# Substitutions in a helical minibinder modelled against Escherichia coli YjdI

The target was YjdI, an uncharacterized protein from Escherichia coli O157:H7. Its binding site consisted mostly of loops, with a few strand and helix residues, and offered a mixture of aromatic, polar and basic side chains.

Target sequence: MDQALLDGGYRCYTGEKIDVYFNTAICQHSGNCVRGNGKLFNLKRKPWIMPDEVDVATVVKVIDTCPSGALKYRHK

Starting minibinder, 87 residues: SRLRRALERVFEEFRDELSAKQQKEFSDFIDYAAEKAKHVSDKLMREFLRIVRKIARKAKSMSADQFRLGLLIALADFLDAIAEDDD

Backbone model:
């Protein structure tokens, strides 16, 4: 886990190969990232972010296209 | 519930700054959130309310759809935080 992100207010959603971090305070609320991949993000699910539902390249691509900085990832 | 009352106070605080459609979205959000979140520590509740207030302060710069989505994203994160605390 990346302690600097945790200290910055990000919540970690752990996967086998990649972790996803989300900070709701930074979120711009556009929804584009959430609509971009429904297997990775699903607001009706608990946890709502599941990094292992898609391949690592998909996680990276979706998050890299999100402009706000509310989403980060870290390879294992 | 304690969460419902807290969210209703936030809604009353910002009511005049919300469009009619945003008021409906916030009201529907309160009902949904109160149903989904049963037991919440004081710390998590304060953090959630801070985020909800932040979204409400930006409501004039959002469409009603963006406002609704912002509230639902905040709730999804909050519900995940509650689940972690139940250990």
């Amino acid at each position: 886990m990346d302690q600097a992100l945790l200290d910055g207010g990000y919540r970690c959603y752990t996967g086998e190969k990649i972790d996803v971090y989300f900070n709701t305070a930074i979120c711009q609320h556009s929804g584009n990232c959430v609509r971009g991949n429904g297997k990775l993000f699903n607001l009706k699910r608990k946890p709502w972010i599941m990094p292992d539902e898609v391949d690592v390249a998909t996680v990276v691509k979706v998050i890299d296209t999100c402009p706000s900085g509310a989403l980060k990832y870290r390879h294992k | 519930s304690r969460l419902r009352r807290a969210l209703e106070r936030v809604f009353e605080e910002f009511r005049d700054e919300l469009s009619a459609k945003q008021q409906k979205e916030f009201s529907d959000f309160i009902d949904y959130a109160a149903e989904k979140a049963k037991h919440v520590s004081d710390k998590l509740m304060r953090e959630f309310l801070r985020i909800v207030r932040k979204i409400a302060r930006k409501a004039k710069s959002m469409s009603a759809d963006q406002f609704r989505l912002g509230l639902l994203i905040a709730l999804a994160d909050f519900l995940d935080a509650i689940a972690e605390d139940d250990d």

All structures and outcomes were computational predictions, and nothing was measured in the laboratory. Each variant was built on and compared with the template, meaning the best design up to that point.

In the starting model, binder helix 3 lay along the target loop carrying T24, A25 and H29. Helix 4 set I73 against target F22, C27, L43 and W48, and presented a row of acidic side chains to target R11 and Y13.

## The acidic face of helix 4

Variant 1 combined A76->V, D77->K and E84->Y in helix 4. Binder A76 had rested on target W48, both acids had formed salt bridges with target R11, and D77 had also touched target F22 and T24. The variant underperformed in silico by a wide margin. No binding pose could be assigned with confidence. Removing both partners of R11 and placing a positive charge nearby was a plausible cause, although crowding by the valine could also have contributed.

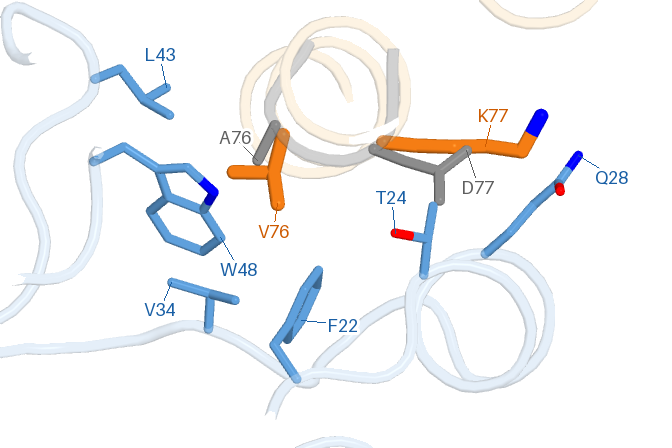
Binder D77->K and A76->V near target F22, T24, L43 and W48, with the old binder overlaid on the new pose (old side chains gray, new ones orange, target residues blue). Here and below, any dashes link polar atoms that lie close in one sampled model; the text goes by what most predictions agree on, which may be fewer bonds.

## The H29 loop of the target and the binder's outer surface

Variant 2 carried K24->R and E25->A in helix 2, with Q66->T and E84->D in helix 4. The helix 2 residues had no stable target contact, Q66 had grazed target H29, and E84 had paired with target R11. Predicted binding was essentially unchanged, and the template was kept. Binder T66 lay against target S30, and the shorter D84 preserved the salt bridge, suggesting that either acid could serve there. Nearby binder residues gained contacts with target Q28, H29 and R35, while D80 lost its hydrogen bond to the target W48 backbone.

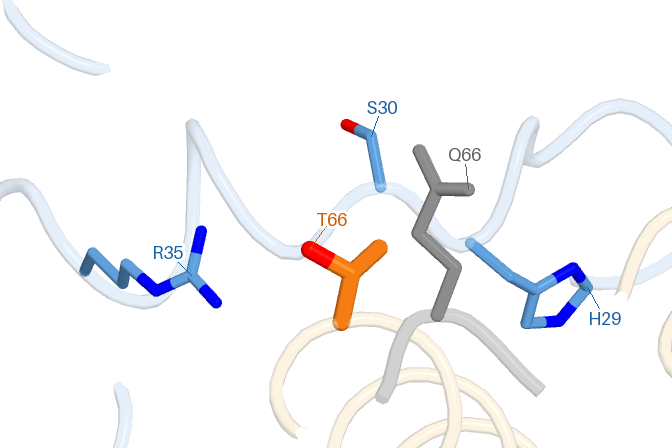
Binder Q66->T beside target H29, S30 and R35.

Variant 3 introduced R50->S and K54->V in helix 3 and G70->S in helix 4. R50 had made no lasting contact, K54 had hydrogen-bonded to the backbone of target A25, and G70 had only brushed target H29. In silico, the variant performed about as well as the template. S70 formed a hydrogen bond with H29, whereas V54 lost touch with the target, so gains and losses may have cancelled.

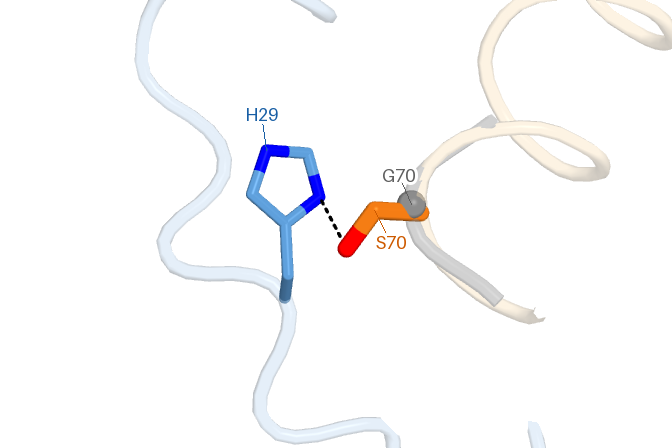
Binder G70->S next to target H29.

Variant 4 made the single substitution E17->R, at a helix 1 position outside the interface. It had no appreciable effect on predicted binding. The arginine found no target partner either, consistent with a tolerant position.

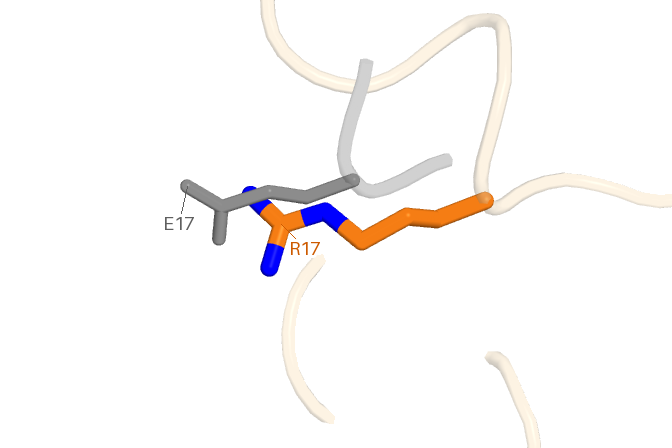
Binder E17->R, with no target residue near enough to be shown.

## Around target Y13, T24 and K46

Variant 5 joined R50->I and I55->S in helix 3 to D80->L in helix 4. R50 had been free of stable contacts, and I55 had leaned on target H29. D80 had touched target Y13 and P47 and hydrogen-bonded to Y13 and the W48 backbone. The combination was predicted to diminish binding. S55 hydrogen-bonded to target Q28, and L80 lay among target R11, Y13, K46 and P47. A leucine side chain cannot accept hydrogen bonds and serine offers little nonpolar surface, so either change could have been costly.

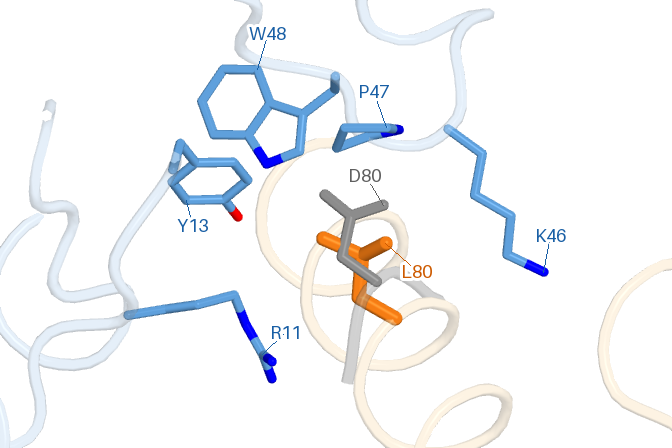
Binder D80->L among target R11, Y13, K46, P47 and W48.

In variant 6, K36->E reversed the charge of a helix 2 residue that had no regular target partner. The result was on a par with the template in silico. E36 formed a salt bridge with target K46, but binder R68 came near the similarly charged target R35. That repulsion may have offset the gain, or a peripheral ion pair may have been worth little in competition with water.

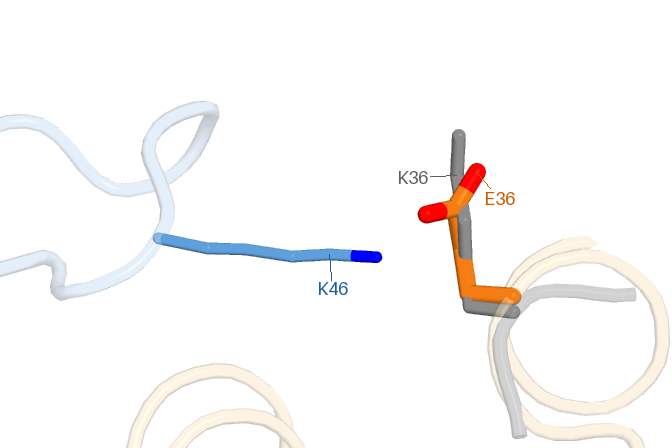
Binder K36->E and target K46.

Variant 7 comprised I51->L in helix 3 and Q66->T and L72->I in helix 4. I51 had covered target T24 and A25, while Q66 and L72 had lightly touched target H29 and L43, respectively. This variant underperformed in silico. T66 and I72 made fuller contact with those partners, but L51 kept only T24, and binder I73 and D80 lost their contacts with target W48. Because Q66->T had been tolerated in variant 2, altered side-chain branching at position 51 or 72 seemed the likelier cause.

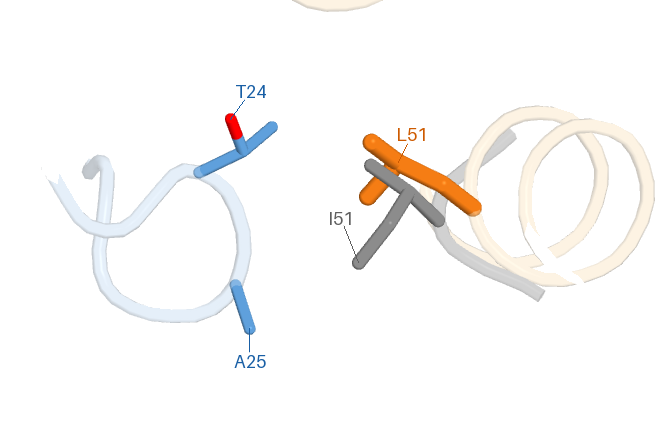
Binder I51->L beside target T24 and A25.

Variant 8 placed A83->E near the end of helix 4, where the alanine had just reached target K46. Predicted binding stayed about level. The glutamate lay against K46 and formed a salt bridge with it. As in variant 6, pairing with this lysine appeared to add little.

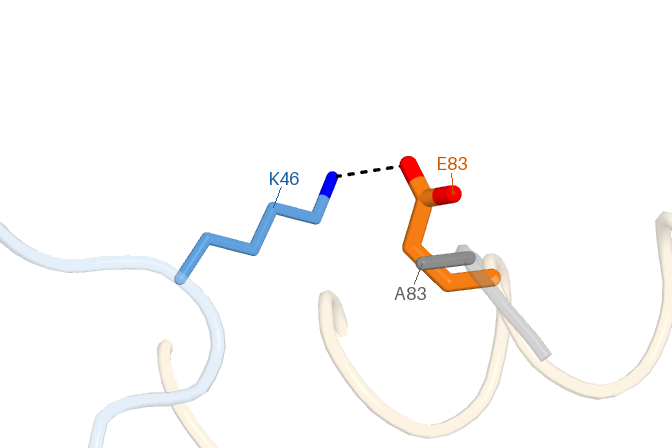
Binder A83->E next to target K46.

Variant 9 contained only D77->M, replacing the helix 4 aspartate that had paired with target R11 and touched target F22 and T24. The substitution was predicted to diminish binding. Methionine contacted target R11, Y13, F22 and W48, but the salt bridge was gone, and binder D80 lost its packing against Y13 and its hydrogen bond to the W48 backbone. Added nonpolar contact apparently could not replace a short, well-placed acid, a reading that also fitted variant 1.

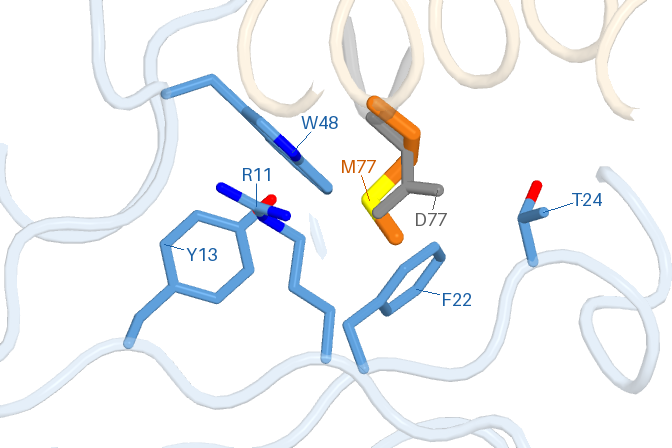
Binder D77->M among target R11, Y13, F22, T24 and W48.

## The target segment from H29 to R35

Variant 10 made the substitution I55->V at the helix 3 residue resting on target H29. It outperformed the template in silico and took its place. Valine still rested on H29, and the contacts did not explain the gain. Taken with the serine in variant 5, the result suggested that a compact but still nonpolar side chain fitted best.

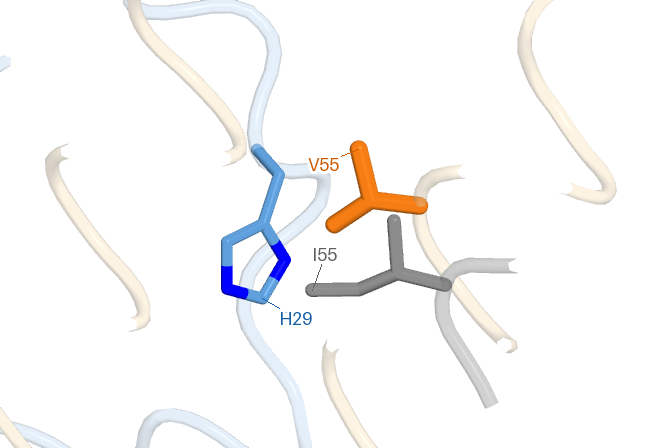
Binder I55->V against target H29.

Variant 11 added E17->R, Q66->T and D85->E to the V55 template. Neither E17 in helix 1 nor D85 at the end of helix 4 had engaged the target, and Q66 had skimmed target H29, S30 and R35. No clear change in binding was predicted, and the template was retained. T66 sat against S30 and hydrogen-bonded to R35, but these contacts seemed insufficient to improve this combination.

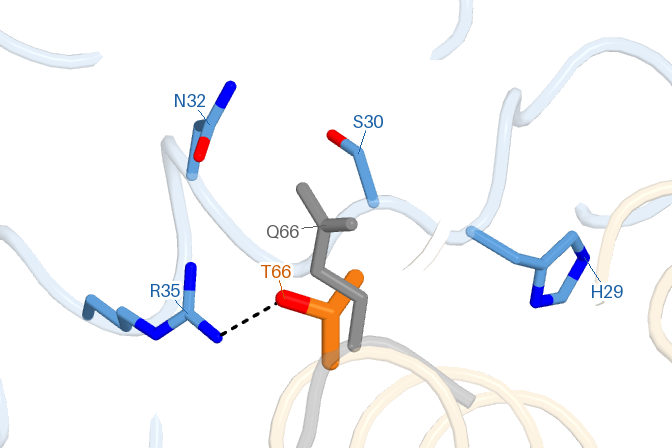
Binder Q66->T with target H29, S30, N32 and R35.

Variant 12 brought together K24->R and K36->E in helix 2 and Q66->T and L69->I in helix 4. The lysines had lacked stable contacts, Q66 had skimmed target H29, S30 and R35, and L69 had lain against R35. The set was predicted to boost binding slightly, and all four substitutions were carried forward. T66 again engaged S30 and R35, I69 only grazed target G31, R35 and L43, and R24 and E36 held no steady partner. L69->I was the only substitution not seen before and may have complemented T66, but no variant isolated it.

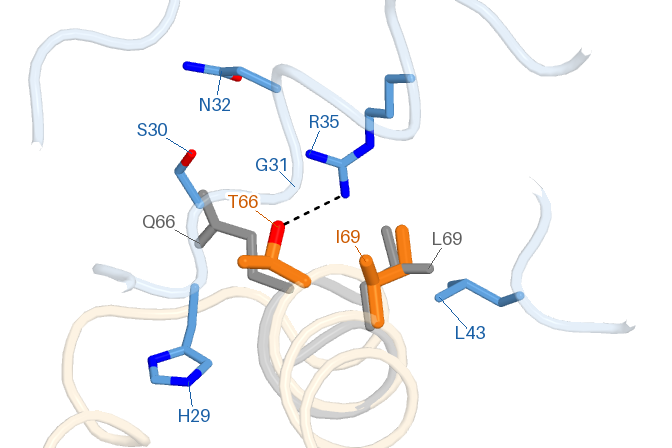
Binder Q66->T and L69->I near target H29, S30, G31, N32, R35 and L43.

Variant 13 applied E36->K, V55->I, T66->Q and I69->L, restoring the starting sequence except for R24. In the template, E36 had no stable contact, V55 met target H29, T66 engaged target S30 and R35, and I69 lightly touched target G31, R35 and L43. The reverted design underperformed in silico. I55 stayed on H29 and L69 met G31, but Q66 merely brushed H29. Binder K54 and K58 lost hydrogen bonds to the target C27 backbone and Q28, respectively, and binder D65 lost a salt bridge with R35. The template residues may therefore have jointly seated the binder so that their neighbours could reach the target.

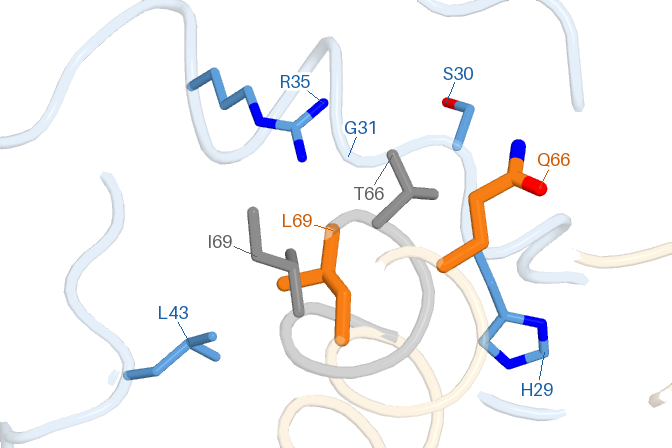
Binder I69->L and T66->Q near target H29, S30, G31, R35 and L43.

Variant 14 consisted of A20->R, E25->A, V55->I and G70->A. The first two positions, in helix 2, had not engaged the target, whereas V55 had rested on target H29 and G70 had just reached it. Diminished binding was predicted. Both I55 and A70 pressed against H29, and the hydrogen bonds from binder K54, K58 and T66 to the target C27 backbone, Q28 and R35 disappeared. Extra bulk around H29 may have shifted the loop. Variant 13 had shared V55->I and the losses at K54 and K58, which supported a role for position 55.

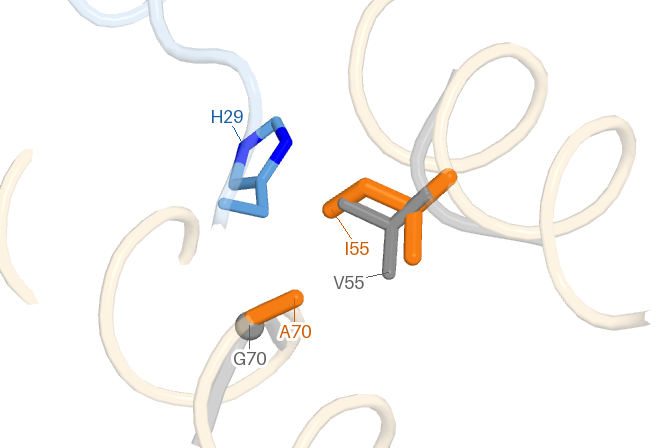
Binder V55->I and G70->A around target H29.

## Binder positions outside the contact surface

Variant 15 introduced E17->R, A20->R and D42->R in helices 1, 2 and 3, none at a position in stable contact with the target. It outperformed the template in silico, and all three arginines were carried forward. They made no steady contacts themselves, and binder K58 lost a hydrogen bond to target Q28, so the interface offered no explanation. A more positive overall charge or an effect on the binder's fold was possible. E17->R alone had been neutral in variant 4, and no single arginine could be credited.

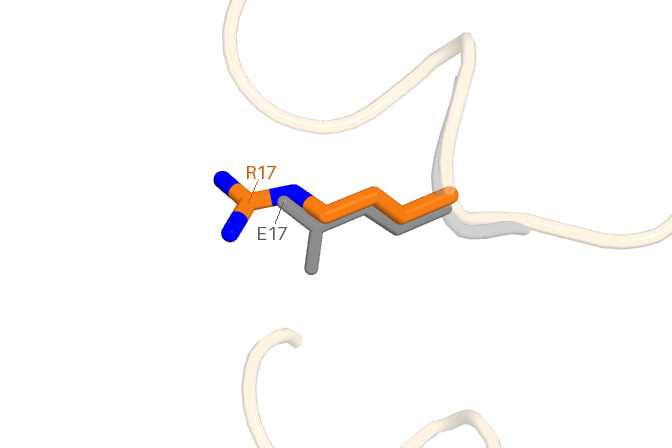
Binder E17->R, with no target residue within drawing distance.

Variant 16 carried A6->G in helix 1, D28->R in helix 2 and S61->R in the loop before helix 4, again at positions without regular target partners. It roughly matched the template in silico and was not adopted. The new residues stayed clear of the target, and binder K54 lost its hydrogen bond to the target C27 backbone. Adding positive charge thus did not appear to be a general route to improvement.

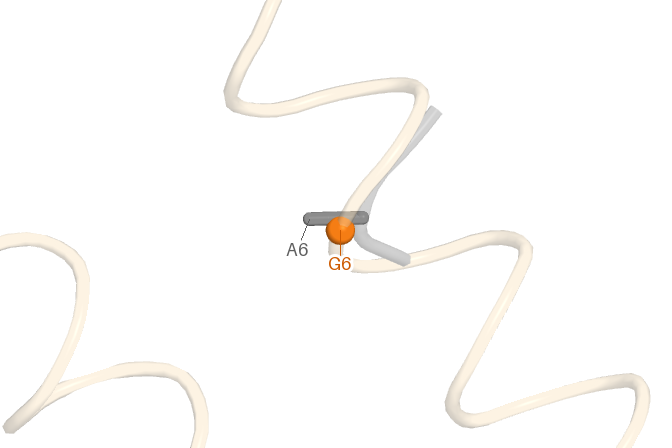
Binder A6->G, with no target residue close enough to appear.

## The interface as a whole

The best design was variant 15, which differed from the start by E17->R, A20->R, K24->R, K36->E, D42->R, I55->V, Q66->T and L69->I. It far outperformed the starting design in silico, and its interface was predicted with moderate confidence.

Final sequence: SRLRRALERVFEEFRDRLSRKQQREFSDFIDYAAEEAKHVSRKLMREFLRIVRKVARKAKSMSADTFRIGLLIALADFLDAIAEDDD

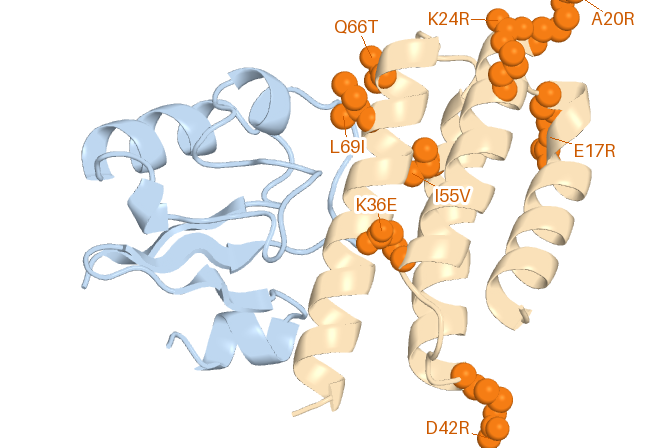
The final complex, with the target in pale blue, the binder in pale orange and the side chains that differ from the start as orange spheres.

The predictions favored a binder whose helix 4 combined a nonpolar centre with an acidic flank. In the final model, binder I73 contacted target F22, H29, V34, L43 and W48, although it was never varied, and the small A76 rested on W48. Binder D77 and E84 paired with target R11, and D80 hydrogen-bonded to target Y13. The evidence for an acid was most direct at position 77, while position 84 tolerated either aspartate or glutamate.

Along the target segment from T24 to R35, the favored binder side chains were beta-branched: I51 on T24 and A25, V55 on H29 and, less certainly, T66 at S30 and R35. Around them, binder K54 and K58 hydrogen-bonded to the target backbone, and D65 paired with target R35. Binder E36 reached target K46 in the final model, but salt bridges to that lysine had brought no predicted benefit on their own. Arginines away from the interface helped in one combination, for reasons that remained unclear.

The predictions argued against replacing the helix 4 acids with nonpolar or basic residues and against adding nonpolar bulk around target H29. On the weaker evidence of combined substitutions, they also disfavored serine at binder position 55 and altered branching at positions 51 and 72.